A phenylalanine on a target helix sits at the center of this site, with large side chains from two binder helices gathered around it. The target is a bacterial signal transduction protein, and the binder is a 94-residue minibinder built from three helices. Every structure and every outcome described here comes from a prediction model, not from a laboratory measurement.

Target sequence: MKVSEIMIRDVCTVMPQDSIKKVTAILCTNRITGVPVVNEDKELLGIISEKDILQAMYPKYAELYNAPLSNIDFEELEGQYKNVTALKIESLMVKNVITATPDTPILKVASLMILKNIRRVPIVDGKKLVGIISQGLIHQAIFKRELGI

Starting design: GEEELIKEALKILKKMMEKSLKIAEEAKETAKEDFDDKELDKAIKEYEKKLEKFFPKNEGHFEEMAEEGAKKGKTLEEIYDEYWDFFEENFFGN

Co-folded model of the target and the binder:
């Protein structure tokens, strides 16, 4: 089974000049944690996620995972808030994006996702974004064929 | 009846776990020449351990979905869709 057989083709995307407010709305509305960034020619430029936005809003965000709640100064944390609504997606996006092609076997993409600990892989034909795939889509496609549901 | 539907829903849940583990092993075998063998094997084993913890940890919740679905007259497919939505959201993430 190839990526092209199961990938999502109508991909939610944003452009480098779009606002963080727009990205946040897209992520919320579609219940997704990240979205590809493309230019006017639909060439893949990067990916932006909730994590990227949160780290920009709260620069010590990663340190919160390692601290007991009793040690957190909530007044200091609130004071760290940065209004990022004026920032452009280009300044926050991840540019080194792991991708696959439409002809890639889905089980190779599954291994890539597990090995690299990534949830979604943009699908490209040359530089052009043509789809997106997830580990969930791979499992669902296999379950549909083999469980008789 | 409700009791029969619940039994079938629980059988599907068991198959979901078993098949997810099989997919991980097949993915490893399919890609063994594309990646470093030791790195891939370690990553797949860690992923399999997460799968093996996820289903038993949430077994009570899956059982509740089957029981409530049966009481509400849901089909087996509707209960499976709820299982899938929970699995996707809580294991894979979006």

That phenylalanine is the target's Phe143, and in the starting model the binder's Met16, Lys19, Ile23, Trp84 and Phe87 all touch it. Greasy target residues surround it, including Leu107, Ile114, Leu115, Leu147 and Ile149, with charged Lys108 and Glu146 among them. Each candidate below is compared with the baseline, meaning the best design so far, and its edits are carried forward only if it is predicted to do better.

What happens when a helix 1 side chain beside Phe143 is trimmed by one carbon, Ile23→Val, along with Glu88→Leu on helix 3? The pair is expected to be a much weaker binder, and the baseline stays. Ile23 rests on the target's His139, Ile142 and Phe143, while Glu88 only grazes Gly136. The model no longer places the binder reliably, so the new contacts cannot be read. Valine may fill the space less well, but the two edits are not separated.

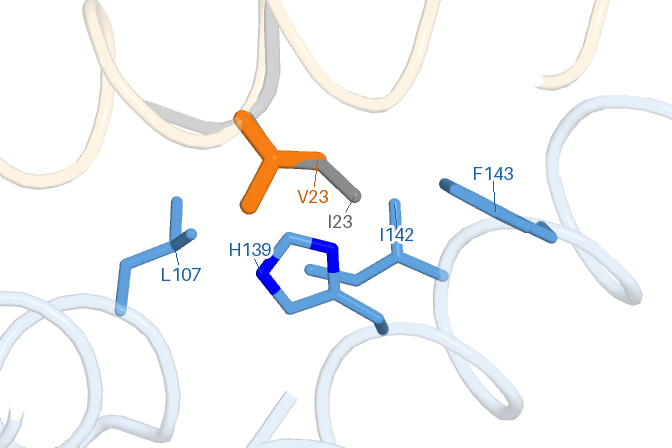
Ile23→Val beside target residues Leu107, His139, Ile142 and Phe143, with the old side chain in gray, the new one in orange and the target in blue. Here and below, any dashes link polar atoms that lie close in one sampled model; the discussion ignores those that don't recur across predictions.

Does helix 1 need its positive charge near Glu146, or will Lys19→Asn serve, paired with Glu88→Gln on helix 3? This candidate is predicted to bind about as well as the baseline, which is kept. Lys19 touches the target's Ile142, Phe143 and Glu146 and forms a salt bridge with Glu146; Asn19 keeps only Phe143. Gln88 still grazes Gly136, and Ile12 loses Ile149. The salt bridge may therefore add little, unless Gln88 is compensating.

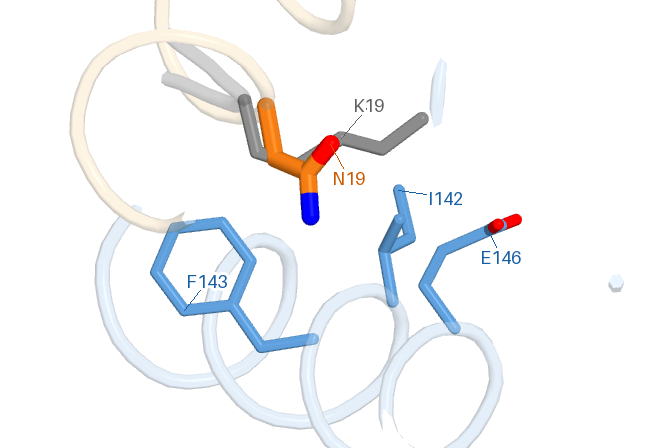
Lys19→Asn near the target's Ile142, Phe143 and Glu146.

Can the interface take four edits at once: Lys19→Leu plus Asp34→Asn on helix 1, Leu40→Phe on helix 2 and Phe92→Trp on helix 3? A large predicted loss follows, and the baseline stands. Asp34 pairs with the target's Lys108, Phe92 covers Gln135, Gly136 and His139, and Leu40 brushes Ser111 and Leu115. The new binder has no trustworthy placement. Asn34 cannot keep the charge pairing with Lys108, one possible cost among four.

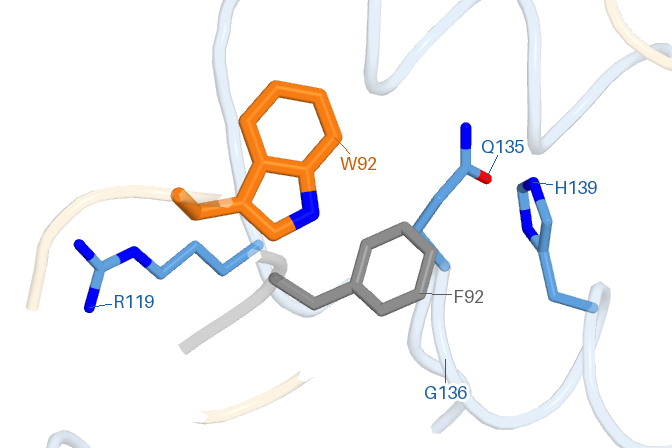
Phe92→Trp, laid onto the earlier design's pose, near the target's Arg119, Gln135, Gly136 and His139.

How does helix 1 respond to Lys19→Ile plus Ala31→Pro? Binding is predicted to be badly impaired, so neither edit is kept. Lys19 has its contacts around Phe143 and Glu146, and Ala31 lies against the target's Lys108. The predicted docking becomes unreliable, which hides what Ile19 does. Proline generally disrupts the middle of a helix, so Pro31 is a reasonable suspect, though not an isolated one.

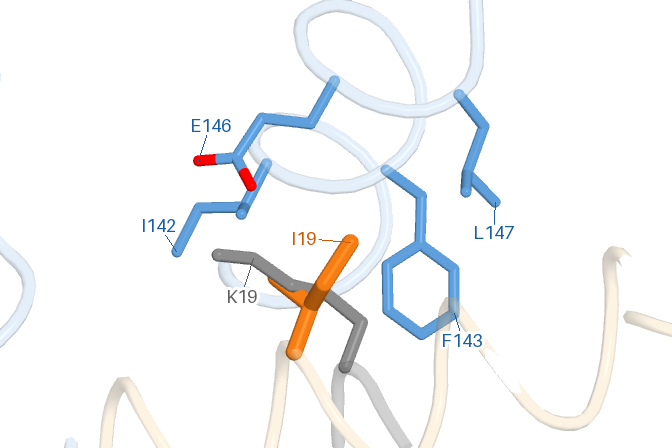
Lys19→Ile, laid onto the earlier design's pose, near the target's Ile142, Phe143, Glu146 and Leu147.

Is a bulky tryptophan the best partner for Phe143, or would Trp84→Met on helix 3 do, combined with Lys28→Tyr on helix 1? This candidate is expected to be a stronger binder, and it becomes the new baseline. Trp84 touches the target's Gly136, His139, Gln140 and Phe143; Met84 keeps the last two. Tyr28, like Lys28, only grazes Ser111. Ile23 loses Phe143 and Ala27 loses Leu107, so the contacts do not explain the gain. Slimmer methionine may relieve crowding, but that is a guess.

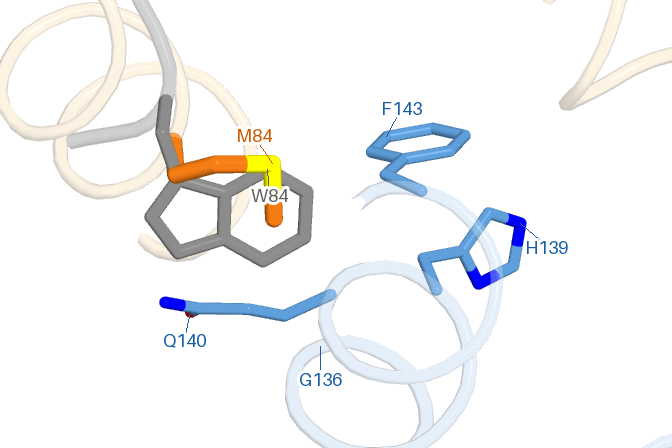
Trp84→Met near the target's Gly136, His139, Gln140 and Phe143.

What do four modest swaps do together: Ala27→Ser on helix 1 plus Glu39→Val, Ile44→Leu and Tyr47→Phe on helix 2? They bring a large predicted loss, and the baseline is unchanged. Ala27 lies against the target's Ser111, and its backbone hydrogen-bonds there. Ile44 and Tyr47 cover Ile114, while Glu39 skims Leu115. The model finds no dependable placement for the new version. Ser27 is slightly larger and more polar than alanine, which may matter, but nothing singles it out.

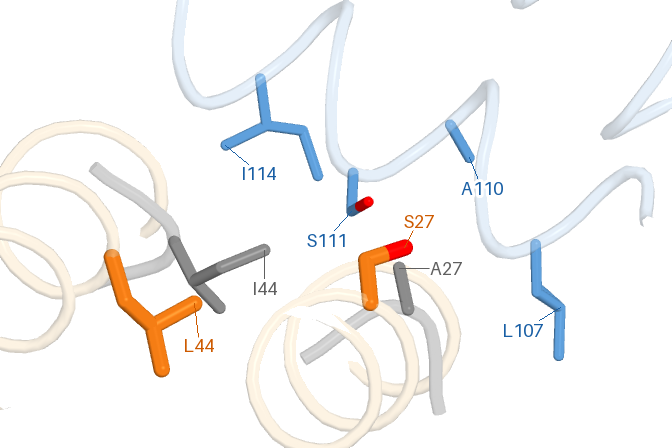
Ala27→Ser and Ile44→Leu near the target's Leu107, Ala110, Ser111 and Ile114.

Does one hydroxyl matter, added by Phe35→Tyr in the loop after helix 1 and removed by Tyr80→Phe on helix 3? Hardly: the candidate is predicted to perform on a par with the baseline, which stays. Tyr35 keeps the target's Leu112 and Leu115, and Phe80 keeps Phe143 and Ile149 while adding Lys144. Glu39 gains Leu115, and Glu88's side chain hydrogen-bonds to the backbone of Gly136. In exchange, Ala27's backbone bond to Ser111 goes, as do the contacts of Ala31 and Asp34 with Lys108. Both edits preserve an aromatic ring, which fits the small effect.

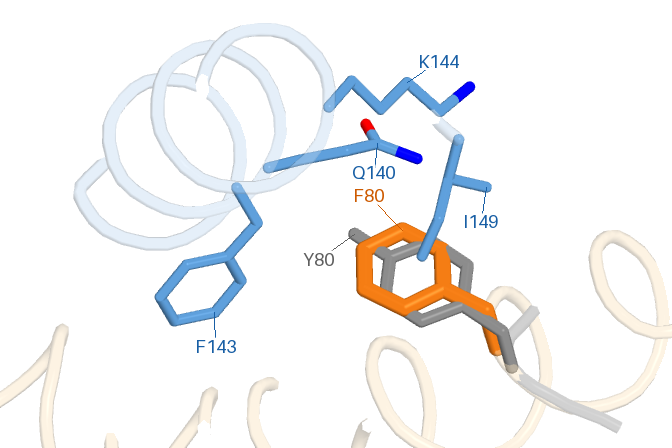
Tyr80→Phe near the target's Gln140, Phe143, Lys144 and Ile149.

Could a greasy side chain replace the charged one near Glu146, with Lys19→Ile on helix 1 and Tyr80→Phe on helix 3? The prediction shows no real change, and the baseline remains. Ile19 gives up the salt bridge and Ile142, keeps Phe143 and Glu146, and gains Leu147. Phe80 again adds Lys144, while Ala31 and Asp34 lose their contacts with Lys108. Greasy contact with Leu147 may offset the missing charge pair.

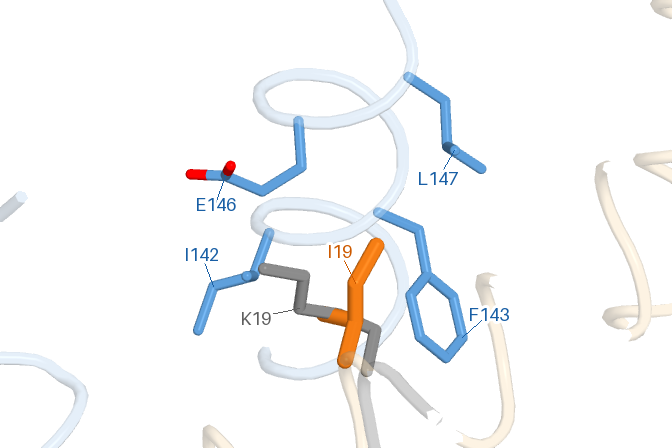
Lys19→Ile near the target's Ile142, Phe143, Glu146 and Leu147.

What if helix 2 is trimmed by Leu40→Val while helix 3 takes Tyr80→Phe? This candidate is expected to be a far weaker binder, so the baseline holds. Leu40 grazes the target's Ser111 and Leu115, whereas Val40 sits more firmly on Leu115. Phe80 adds Lys144, and Asp81 gains a salt bridge with it. Ala27 loses its backbone bond to Ser111, Thr30 loses Leu107 and Ala31 loses Lys108. Phe80 was harmless in two earlier candidates, so suspicion falls on Val40, but the contacts do not account for so large a drop.

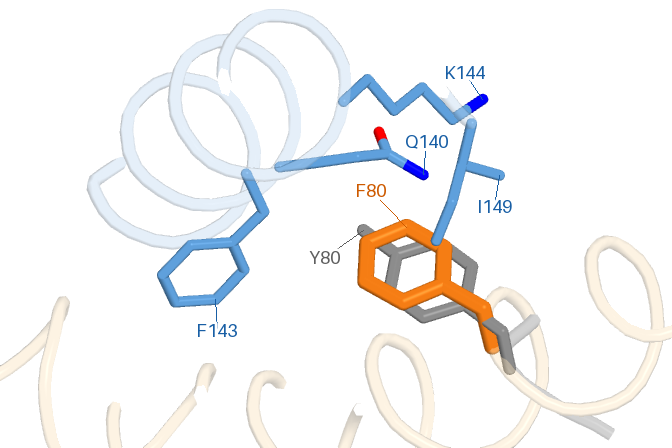
Tyr80→Phe near the target's Gln140, Phe143, Lys144 and Ile149.

Is there room for Ala27→Met on helix 1, alongside Tyr47→Ile on helix 2 and Glu88→Lys plus Glu89→Gly on helix 3? The set is predicted to impair binding severely, and the baseline is retained. Ala27 sits on the target's Ser111, Tyr47 on Ile114 and Glu88 on Gly136, while Glu89 forms a salt bridge with Arg31. No reliable placement survives. Glycine has no charge to offer Arg31, one plausible cost among the four.

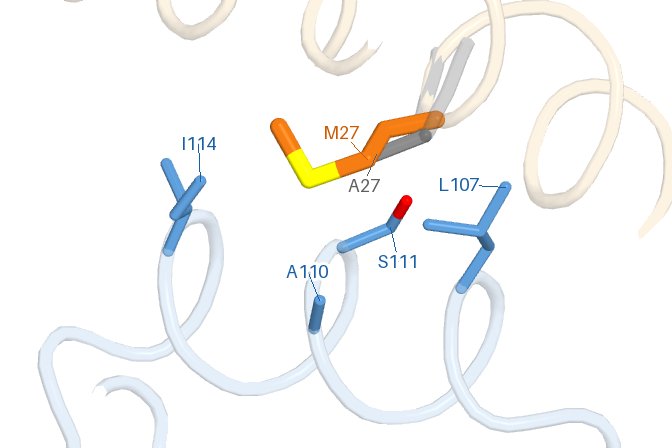
Ala27→Met near the target's Leu107, Ala110, Ser111 and Ile114.

Must the helix 3 neighbor of Phe143 be aromatic, or will Phe87→Leu do, with Ser20→Asn on helix 1? A large predicted loss is the answer, and the baseline stays. Phe87 lies against the target's Phe143, and Ser20 lightly touches His139 and Phe143. The new binder cannot be placed with any certainty. Losing an aromatic ring beside Phe143 may hurt, though Asn20 could equally be responsible.

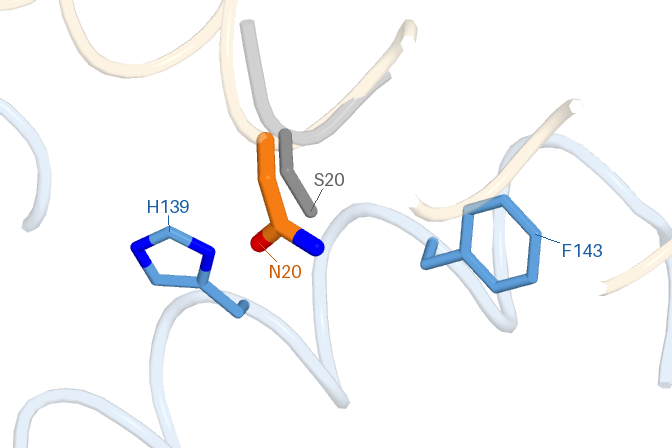
Ser20→Asn near the target's His139 and Phe143.

Can aromatic rings stand in for acids, through Asp34→Tyr near the end of helix 1 and Glu39→Trp on helix 2? The candidate is expected to bind much more weakly, leaving the baseline in place. Asp34 touches the target's Lys108 and forms a salt bridge with it, while Glu39 only skims Leu115. The predicted docking is again unreliable. Tyr34 is neutral and cannot pair with Lys108 in the same way, which may be part of the cost.

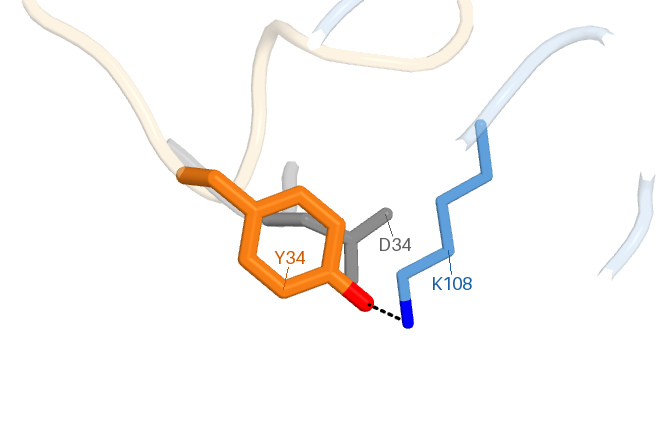
Asp34→Tyr near the target's Lys108.

How does a charge fare at the greasy end of helix 1, in Ile12→Lys, with Glu89→Asp on helix 3? Binding is predicted to suffer heavily, and the baseline stays. Lys12 still touches the target's Ile149, and its side chain hydrogen-bonds to the backbone of Leu147. Asp89 keeps the salt bridge with Arg31, and Asn94's side chain gains a bond to Arg31's backbone. Ala31 loses Lys108, and Gly93's backbone loses Arg119. A charge beside Leu147 and Ile149 may be poorly matched, but Asp89 is not ruled out.

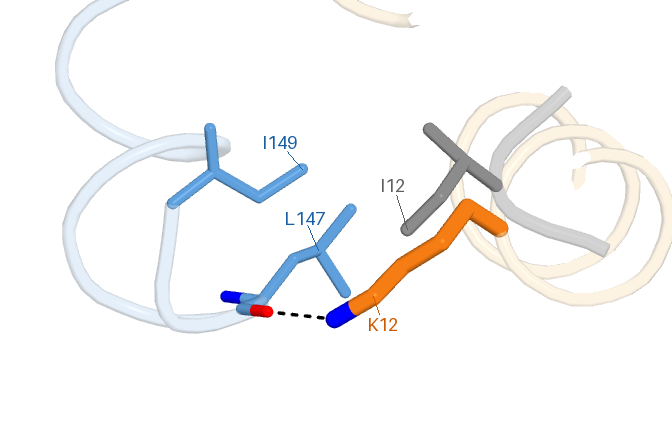
Ile12→Lys near the target's Leu147 and Ile149.

What comes of Ile12→Met on helix 1, Tyr47→Gln on helix 2, and Tyr80→Phe plus Glu88→Asn on helix 3? Together they give a predicted gain, and all four are carried into a new baseline. Met12 moves from the target's Ile149 to Leu147. Gln47 keeps Ile114 and adds a hydrogen bond to Gln135. Phe80 now reaches Gln140, Phe143, Lys144, Leu147 and Ile149, while Asn88 only grazes Gly136 and Ala31 loses Lys108. Wider greasy contact around Phe143 may help, though the edits are not separated.

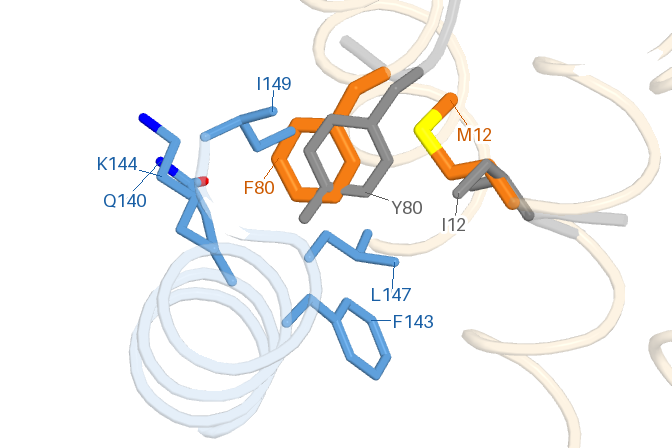
Ile12→Met and Tyr80→Phe near the target's Gln140, Phe143, Lys144, Leu147 and Ile149.

Does more bulk help, with Ser20→Ala and Ala27→Phe on helix 1, Phe92→Lys on helix 3 and Gly93→Ile in the tail? The candidate is expected to be a far weaker binder, and the baseline stands. Phe27 gains the target's Leu107, Ala110 and Ile114 and keeps its backbone bond to Ser111; Ala20 keeps Phe143. Ile93 trades its backbone bond to Arg119 for Ile114 and Gln135, and Asn94's backbone loses Thr33. Lys92 gives up Gln135, Gly136 and His139 and lies near Arg119, where like charges repel, a likely contributor.

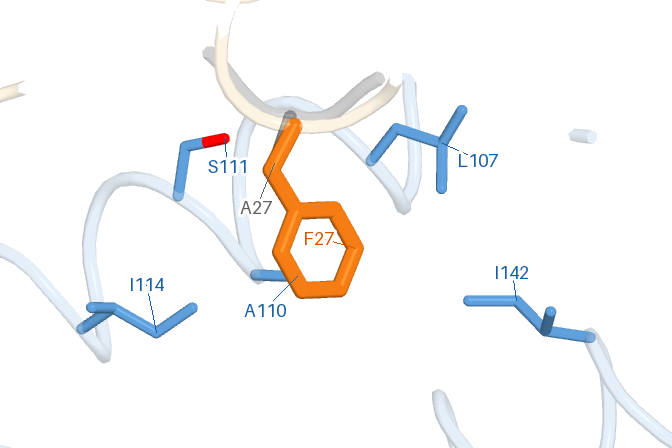
Ala27→Phe near the target's Leu107, Ala110, Ser111, Ile114 and Ile142.

What if Ala27→His on helix 1 and Gln47→Met on helix 2 meet Phe92→Val on helix 3 and Asn94→Leu at the tail's end? The predicted loss is large, and the baseline remains. Gln47 holds the target's Ile114 and Gln135, and Phe92 covers Gln135, Gly136 and His139. Asn94 bonds through its side chain to Arg31's backbone and through its own backbone to Thr33. The new placement is not dependable. Leu94 has no polar group to replace that side-chain bond, one possible cause.

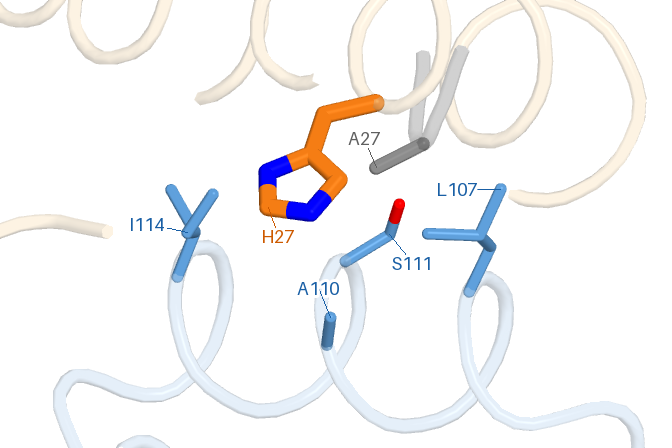
Ala27→His near the target's Leu107, Ala110, Ser111 and Ile114.

Can helix 1 accept Glu26→Leu, Ala27→Ser and Ala31→Arg, with Phe92→Gln on helix 3? It is predicted to impair binding greatly, so none of these edits is kept. Glu26 and Ala31 only brush the target's Leu107 and Ser111, whereas Ala27 and Phe92 make fuller contact, with Ser111 and with the Gln135 to His139 stretch. No trustworthy placement emerges. Gln92 lacks the greasy ring of phenylalanine, which may contribute.

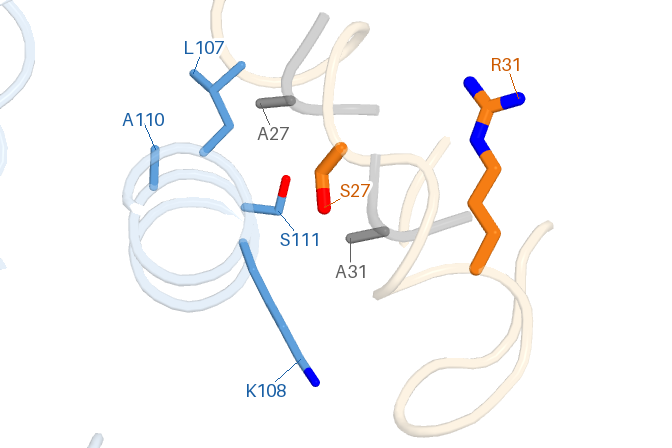
Ala27→Ser and Ala31→Arg near the target's Leu107, Lys108, Ala110 and Ser111.

The best design overall is therefore the current baseline, with Met12, Tyr28, Gln47, Phe80, Met84 and Asn88, and it is predicted to bind better than the starting design.

Final design: GEEELIKEALKMLKKMMEKSLKIAEEAYETAKEDFDDKELDKAIKEQEKKLEKFFPKNEGHFEEMAEEGAKKGKTLEEIFDEYMDFFNENFFGN

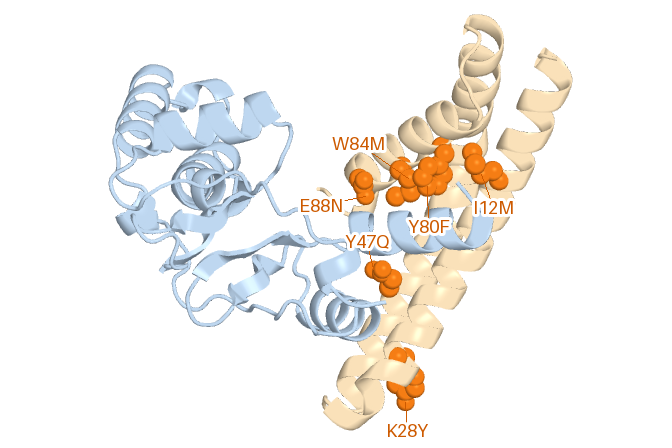
The whole final complex, with the target in pale blue, the binder in pale orange and the side chains that differ from the start shown as orange spheres.

The predictions favor a binder that surrounds the target's Phe143 with greasy side chains: Met16, Phe80, Met84 and Phe87, with Ile23 alongside on His139 and Ile142. Met12 suits the neighboring Leu147, where a lysine came with a heavy loss. Position 19 is forgiving, since lysine, asparagine and isoleucine all appear in candidates of similar predicted strength. Position 27 seems to want a small alanine against Ser111: serine, methionine, phenylalanine and histidine all came with large losses, though always among other edits. With the same caution, keep acidic Asp34 facing Lys108, leucine at 40, and Phe92 over Gln135, Gly136 and His139. Gln47 pairs well with Ile114 and Gln135, and Asn94 holds Arg31 and Thr33. Avoid proline in the middle of helix 1 and positive charge near Arg119, and do not assume that more contacts mean stronger predicted binding.